User: What is the target?

Expert: It is an aldolase from Alphaproteobacteria, or possibly one domain of it.

User: Here are the starting sequences, numbered sequentially along each chain rather than by an antibody scheme.

Target: MANMQDREKAFESKFALDEELKFKAEVRRNKLVGLWAAGLLGKADADAYAKEVVAADFEEAGHEDVVRKLRADFDAAGISQSDDDIRLKMLELLSEAVTQIQNG

Starting nanobody: QVKLEESGGGLVQAGGSLRLSCAASGSTSDIMTVGWFRQAPGKEREFVADIGWIVGRTYYADSVKGRFTIYRDNYKNTVYLQMNSLKPEDTAVYYCNAEGFTGGTRYWGQGTQVTVSS

Predicted starting complex, target first:
């Protein structure tokens, strides 16, 4: 199985010439990550939480602000998720986000 | 539903500037991104610039970097495209495009003509 860095590199290569699709895929990935986390956190309004997660990613295409937010929220709720667990889920959901963008 | 209305197009000499506006109305809380595409006669529609609705991160096509700036005013539900150092090659109909949270829903404006004369 390719490691997380190999999977991220494949994503960047696939979309190097399509800047719009890359940008939209990353934004949609953060929405999907937020919905996943809202489910674990038991949020009554999952969409509102997902928007918080999208808002957390204000730096250049990095995802570490999102990881930091989710870790803080999971820790406060007593939910066991490591940084690497979160990063792996984010990569998984990036693939789904690409599919949604291409099919939409 | 989200509705998009473009304005600000027109005729300008090469080297000049224009500012396009895209006003969003309706279910604007569903918007994830707003951006601009353009289509010259006989060519395929091409990406120009995008901005995140919530966080304001931006992306530009290589052909416009350094000349065009996209920015937003969420109080007015409006995204702007400042186009500087315009070239005849920038002549096109410019379309506003938004992507929503719900599925792959996309919204398009009717377009605004930009014509750059030499």
């Amino acid at each position: 199985m390719a490691n997380m860095q190999d999977r991220e590199k494949a994503f960047e290569s696939k979309f190097a010439l399509d800047e719009e699709l890359k940008f939209k895929a990353e934004v949609r990935r953060n929405k999907l990550v937020g919905l996943w986390a809202a489910g674990l956190l038991g949020k009554a309004d999952a969409d509102a939480y997902a928007k918080e997660v999208v808002a957390a990613d204000f730096e250049e295409a990095g995802h570490e602000d999102v990881v930091r937010k989710l870790r803080a929220d999971f820790d406060a709720a007593g939910i066991s998720q490591s940084d690497d667990d979160i990063r792996l889920k984010m990569l998984e959901l990036l693939s789904e986000a690409v599919t949604q963008i291409q099919n939409g | 539903q989200v509705k998009l209305e473009e304005s600000g197009g027109g005729l300008v000499q090469a080297g000049g500037s224009l500012r396009l506006s895209c006003a969003a109305s309706g279910s604007t809380s569903d918007i994830m991104t707003v951006g601009w595409f353009r289509q010259a006669p006989g060519k395929e529609r091409e990406f120009v610039a995008d901005i995140g609705w919530i966080v304001g991160r931006t992306y530009y096509a290589d052909s416009v970097k350094g000349r065009f700036t996209i920015y937003r005013d969420n109080y007015k539900n409006t995204v702007y495209l400042q186009m500087n150092s315009l070239k005849p090659e920038d002549t096109a109909v410019y379309y506003c495009n938004a992507e929503g949270f719900t599925g792959g829903t996309r919204y398009w404006g009717q377009g605004t003509q930009v014509t750059v004369s030499s």

Where is the site?

Expert: It is mostly helical, spanning target residues between E19 and K31, a second stretch from K51 to F58, and the chain's end around Q100. Every structure and outcome described here is computed, not measured.

User: What happens with V55L in the nanobody's CDR2 and E99W in CDR3?

Expert: The predicted effect is negative. One substitution lengthens an aliphatic side chain and the other replaces an acid with a large aromatic. Neither the starting design nor this variant settles into a reliable pose, so contacts cannot explain the result. The starting design remains the baseline.

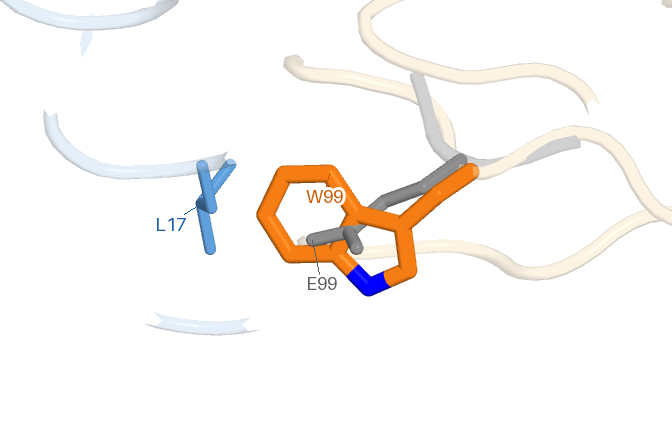
E99W is shown near target L17 with the old binder laid onto the new pose, the old side chain in gray, the new one in orange and target residues in blue. Dashes in these pictures mark polar contacts in a single prediction; only those that persist from model to model count as bonds in the text.

User: And D50M in CDR2, together with E99M?

Expert: This variant comes out behind in the prediction. Two acids become flexible, hydrophobic methionines, but the nanobody's placement stays uncertain, and neither substitution can be singled out.

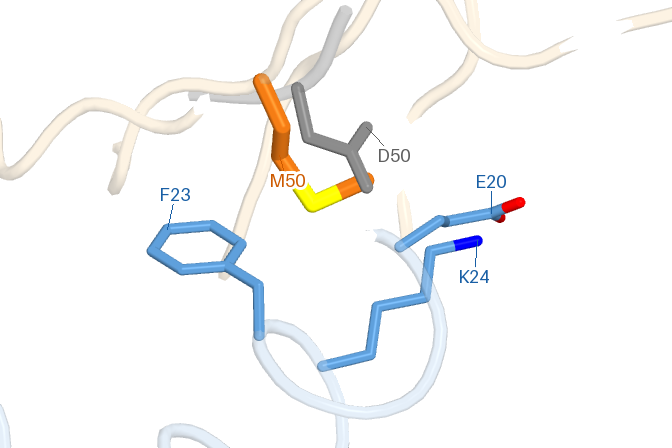
D50M is shown with target E20, F23 and K24.

User: What about D50Y alone?

Expert: It is predicted to destabilize the complex. Here the loss belongs to one substitution, a small acid becoming a bulky aromatic, though there is no trustworthy pose to show why.

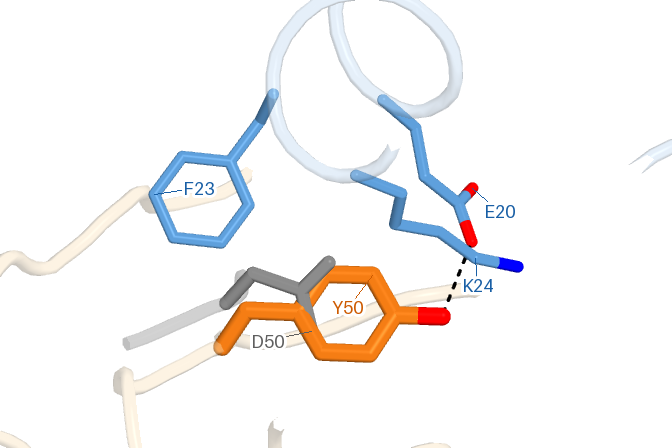
D50Y is shown with target E20, F23 and K24.

User: How does F101D in CDR3 fare?

Expert: The prediction is essentially unchanged, and the baseline stays. Trading an aromatic ring for a charge is drastic, but with neither design convincingly docked, this says little about what the position needs.

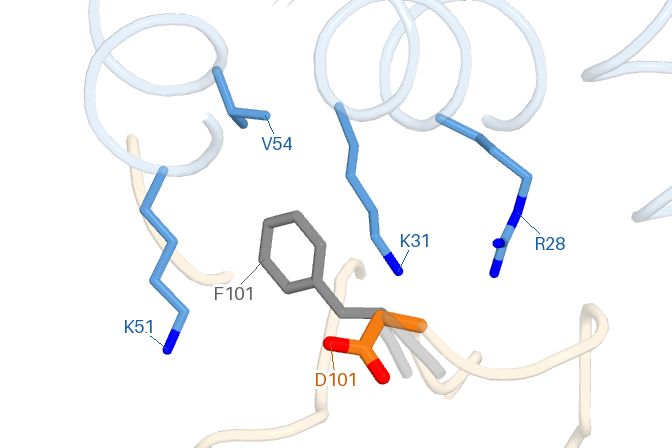
F101D is shown with target R28, K31, K51 and V54.

User: Suppose CDR3 takes F101Q and T102W.

Expert: The pair has a negative predicted effect. It moves the loop's aromatic bulk one position along and leaves a polar amide behind. The binding mode is still unresolved, so no contact accounts for the loss.

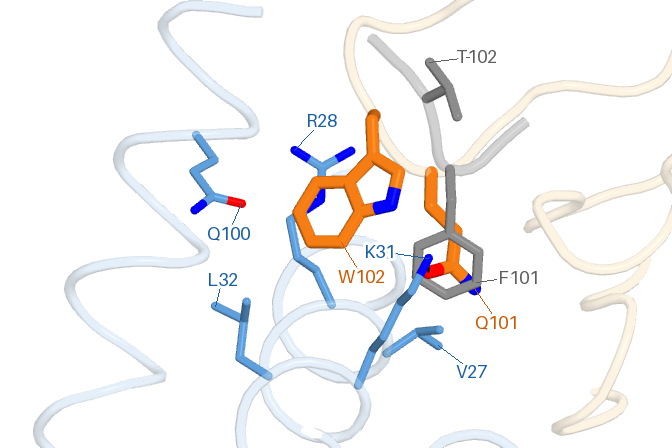
F101Q and T102W are shown with target V27, R28, K31, L32 and Q100, with the old binder laid onto the new pose.

User: What does G103P do in the same loop?

Expert: It comes out far ahead in the prediction and becomes the baseline. The nanobody now has a well-defined pose, with P103 resting against target Q100. Glycine allows many backbone conformations and proline very few, so the gain may come mainly from holding CDR3 in a shape that suits the site.

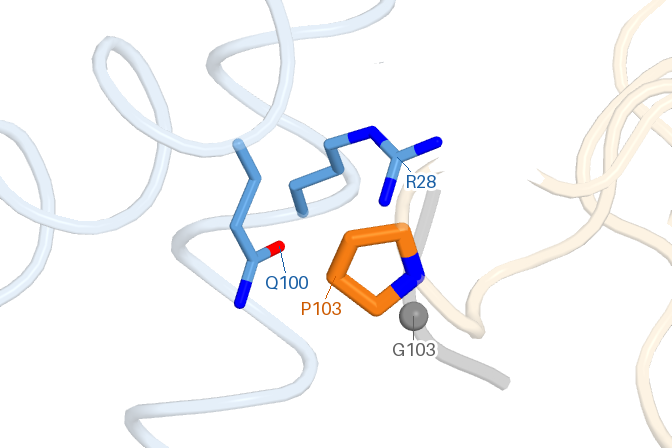
G103P is shown with target R28 and Q100.

User: On that baseline, what about Y59Q in CDR2 with F101Y?

Expert: They are predicted to destabilize the complex severely. In the baseline, Y59 lies against target E19, E20 and F23, while F101 contacts target V27 and K31 and hydrogen-bonds through its backbone to R28. The variant loses its defined pose. Removing one ring or adding a hydroxyl to the other could each disturb the packing, and their effects cannot be separated.

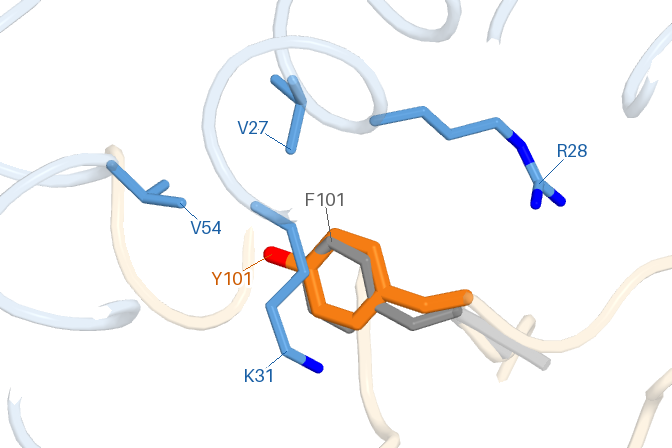
F101Y is shown with target V27, R28, K31 and V54.

User: And I54F in CDR2?

Expert: The predicted effect is strongly negative. The nanobody's I54 fits against target K51, V54 and A55, whereas phenylalanine reaches only K51. A new contact between nanobody T33 and target F23 does not compensate. This patch of helix probably suits a compact, branched side chain better than a broad ring.

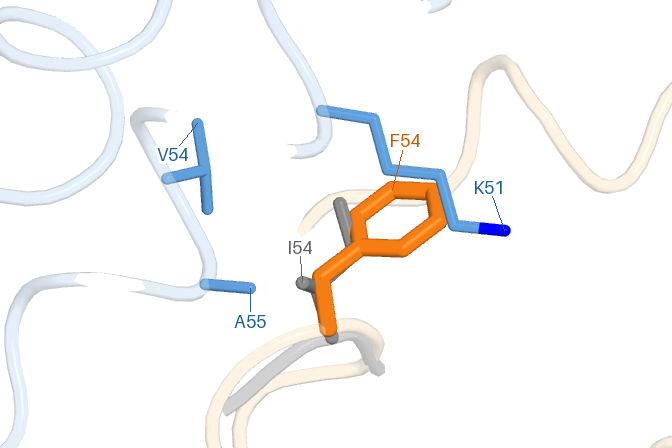
I54F is shown with target K51, V54 and A55.

User: What happens with S29N in CDR1?

Expert: It comes out level in the prediction and is not kept. Serine only grazes target K51, and the longer asparagine forms a hydrogen bond to it. Such a bond may be worth little when the lysine can interact with water instead.

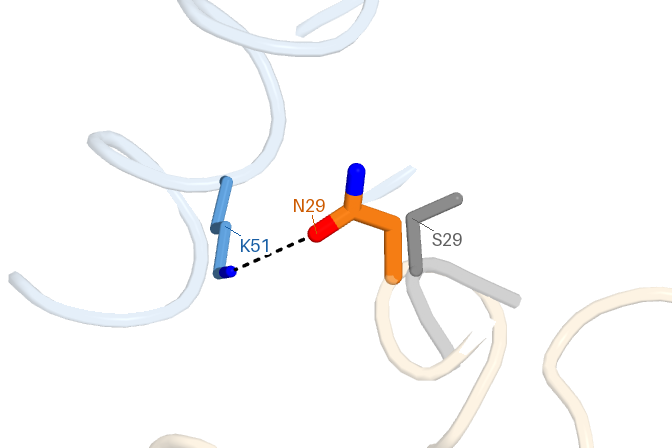
S29N is shown with target K51.

User: How about T33G, also in CDR1?

Expert: That variant falls behind in the prediction. T33 leans on target K24, but glycine makes no lasting contact, and the pose shifts. Nanobody M32, D50 and V55 lose their packing against target K24, E20 and V54, respectively. In exchange, the S29 backbone bonds to target K31, and F101 meets target R28 and L32. A side chain at 33 seems to help seat the surrounding interface.

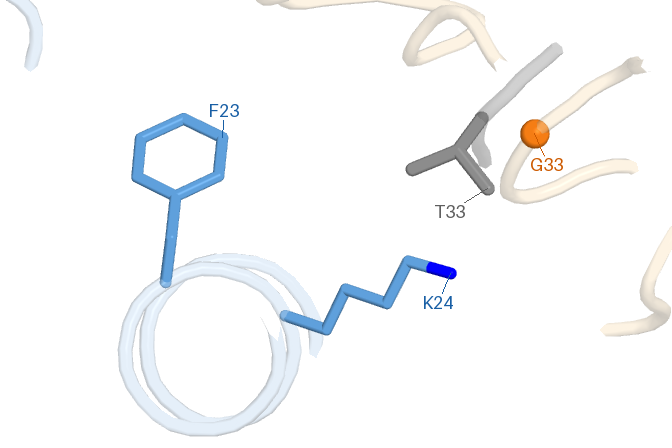
T33G is shown with target F23 and K24.

User: What about S29W with G100A in CDR3?

Expert: The predicted effect is neutral, so the baseline stands. Tryptophan, for all its size, brushes target K51 as lightly as serine does. Alanine keeps the backbone hydrogen bond that G100 makes to target R28, an interaction that needs no side chain. Nanobody R57 also gains a hydrogen bond to the backbone of target F58, with no net benefit.

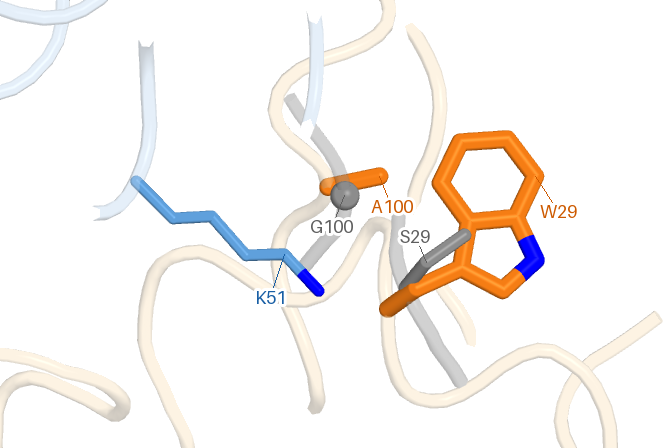
G100A and S29W are shown with target K51.

User: And I54V with Y59L?

Expert: Together they are predicted to destabilize the complex. Valine keeps target V54 and A55 but no longer reaches K51, while leucine touches the same three residues as tyrosine. Elsewhere, nanobody T33 loses target K24, D50 moves from target E20 to F23, R57 moves from target F23 to F58, and F37 picks up target E20. The smaller side chains may fill the interface less well, though either could be responsible.

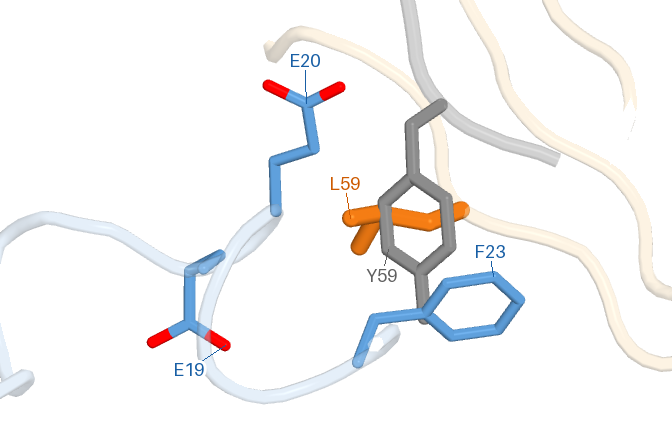
Y59L is shown with target E19, E20 and F23.

User: What do T33V in CDR1 and T58P in CDR2 give?

Expert: The predicted effect is positive, and both enter the baseline. Valine keeps threonine's contact with target K24, and a methyl in place of the hydroxyl may suit the lysine's hydrocarbon stem. Nanobody position 58 has no stable contact before or after, but proline could stiffen CDR2. Neighboring R57 gains the hydrogen bond to the target F58 backbone. Neither substitution is tested alone, so the credit stays with the pair.

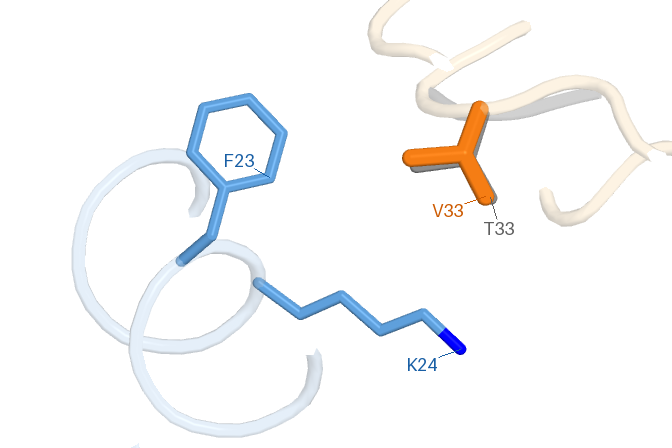
T33V is shown with target F23 and K24.

User: What about adding G56P in CDR2 and G100L in CDR3?

Expert: These are predicted to stabilize the complex, and both carry forward. G56 has no consistent contact, whereas proline sits against the ring of target F58. L100 retains the backbone hydrogen bond to target R28. Nanobody D30 also gains a salt bridge with target K31, and F101 now packs against R28. Replacing two glycines may steady both loops, although each substitution's share is unknown.

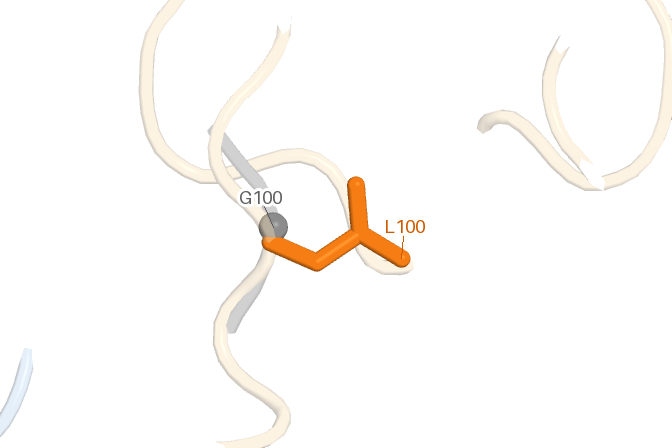
G100L is shown with no target residue close enough to be drawn.

User: How does reversing a CDR2 charge with R57E turn out?

Expert: It makes no appreciable predicted difference and is not adopted. Arginine lies against target F23 and hydrogen-bonds to the F58 backbone, while glutamate keeps only the F23 contact. This suggests that neither the positive charge nor that bond is essential.

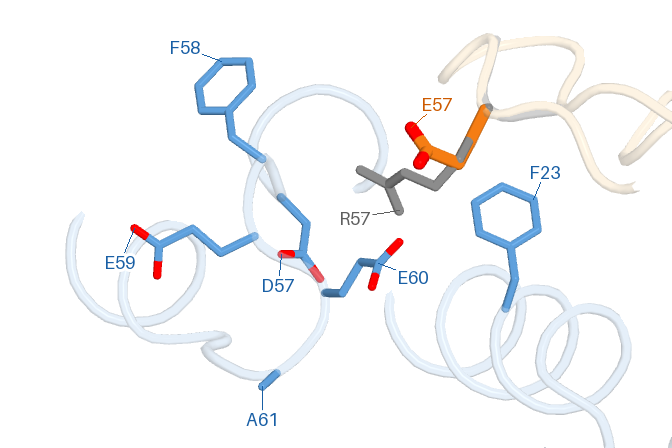
R57E is shown with target F23, D57, F58, E59, E60 and A61.

User: And S29D in CDR1?

Expert: It ties with the baseline in the prediction, so serine stays. In this baseline, S29 makes a backbone hydrogen bond to target K51, and aspartate forms a salt bridge with that lysine instead. As with asparagine, the cost of displacing water may offset the new interaction.

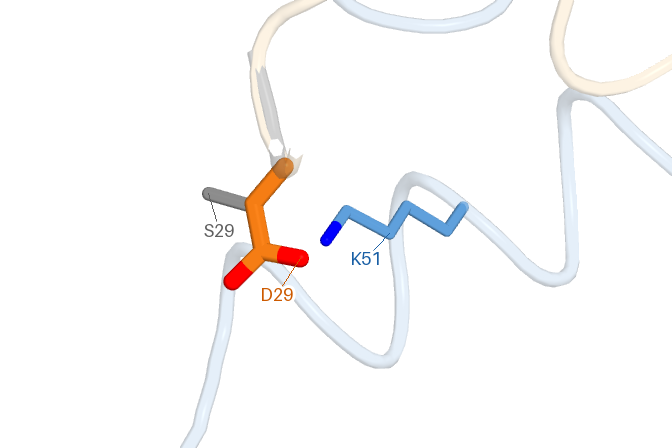
S29D is shown with target K51.

User: Which design is best overall?

Expert: The one carrying T33V, G56P, T58P, G100L and G103P. It comes out far ahead of the start in the prediction, with a confidently modelled interface.

Final nanobody: QVKLEESGGGLVQAGGSLRLSCAASGSTSDIMVVGWFRQAPGKEREFVADIGWIVPRPYYADSVKGRFTIYRDNYKNTVYLQMNSLKPEDTAVYYCNAELFTPGTRYWGQGTQVTVSS

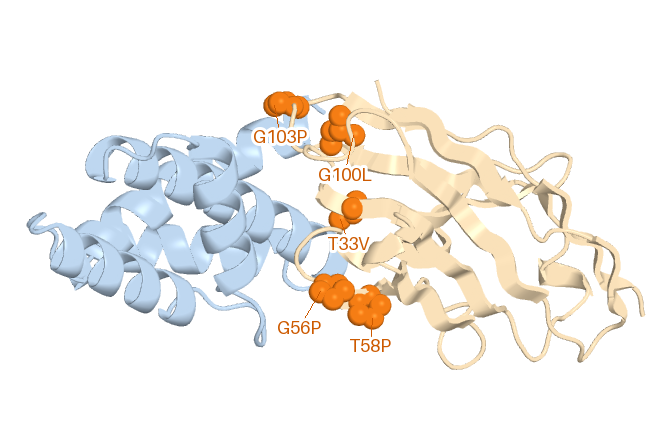
The whole final complex is shown with the target in pale blue, the binder in pale orange and the side chains that differ from the start as orange spheres.

User: So what does this target want from a binder?

Expert: The predictions favor restrained loops that lay hydrophobic side chains along the helices. Proline at nanobody 103 is the clearest gain, while prolines at 56 and 58 succeed as parts of pairs.

In CDR2, the favored arrangement has branched I54 against target K51, V54 and A55, small hydrophobic V55 against target F23, V54 and F58, and aromatic Y59 over target E19, E20 and F23. On the target's K24 to K31 stretch, nanobody M32, V33 and F101 supply packing, and the backbone at 100 and 101 bonds to R28. Acids complement the basic residues there, with nanobody E99 pairing with K24 and R28, and D30 with K31, though their individual contributions are untested.

The predictions argue against phenylalanine at nanobody 54, glycine at 33, and the paired replacements of Y59 with I54 or F101. Positions 29 and 57 appear tolerant, and extra polar contacts at 29 bring no gain. Like charges remain close together, nanobody D50 by target E20 and R106 by target K24, but both variants replacing D50 fall behind in the starting background, so removing a like charge is no assured improvement.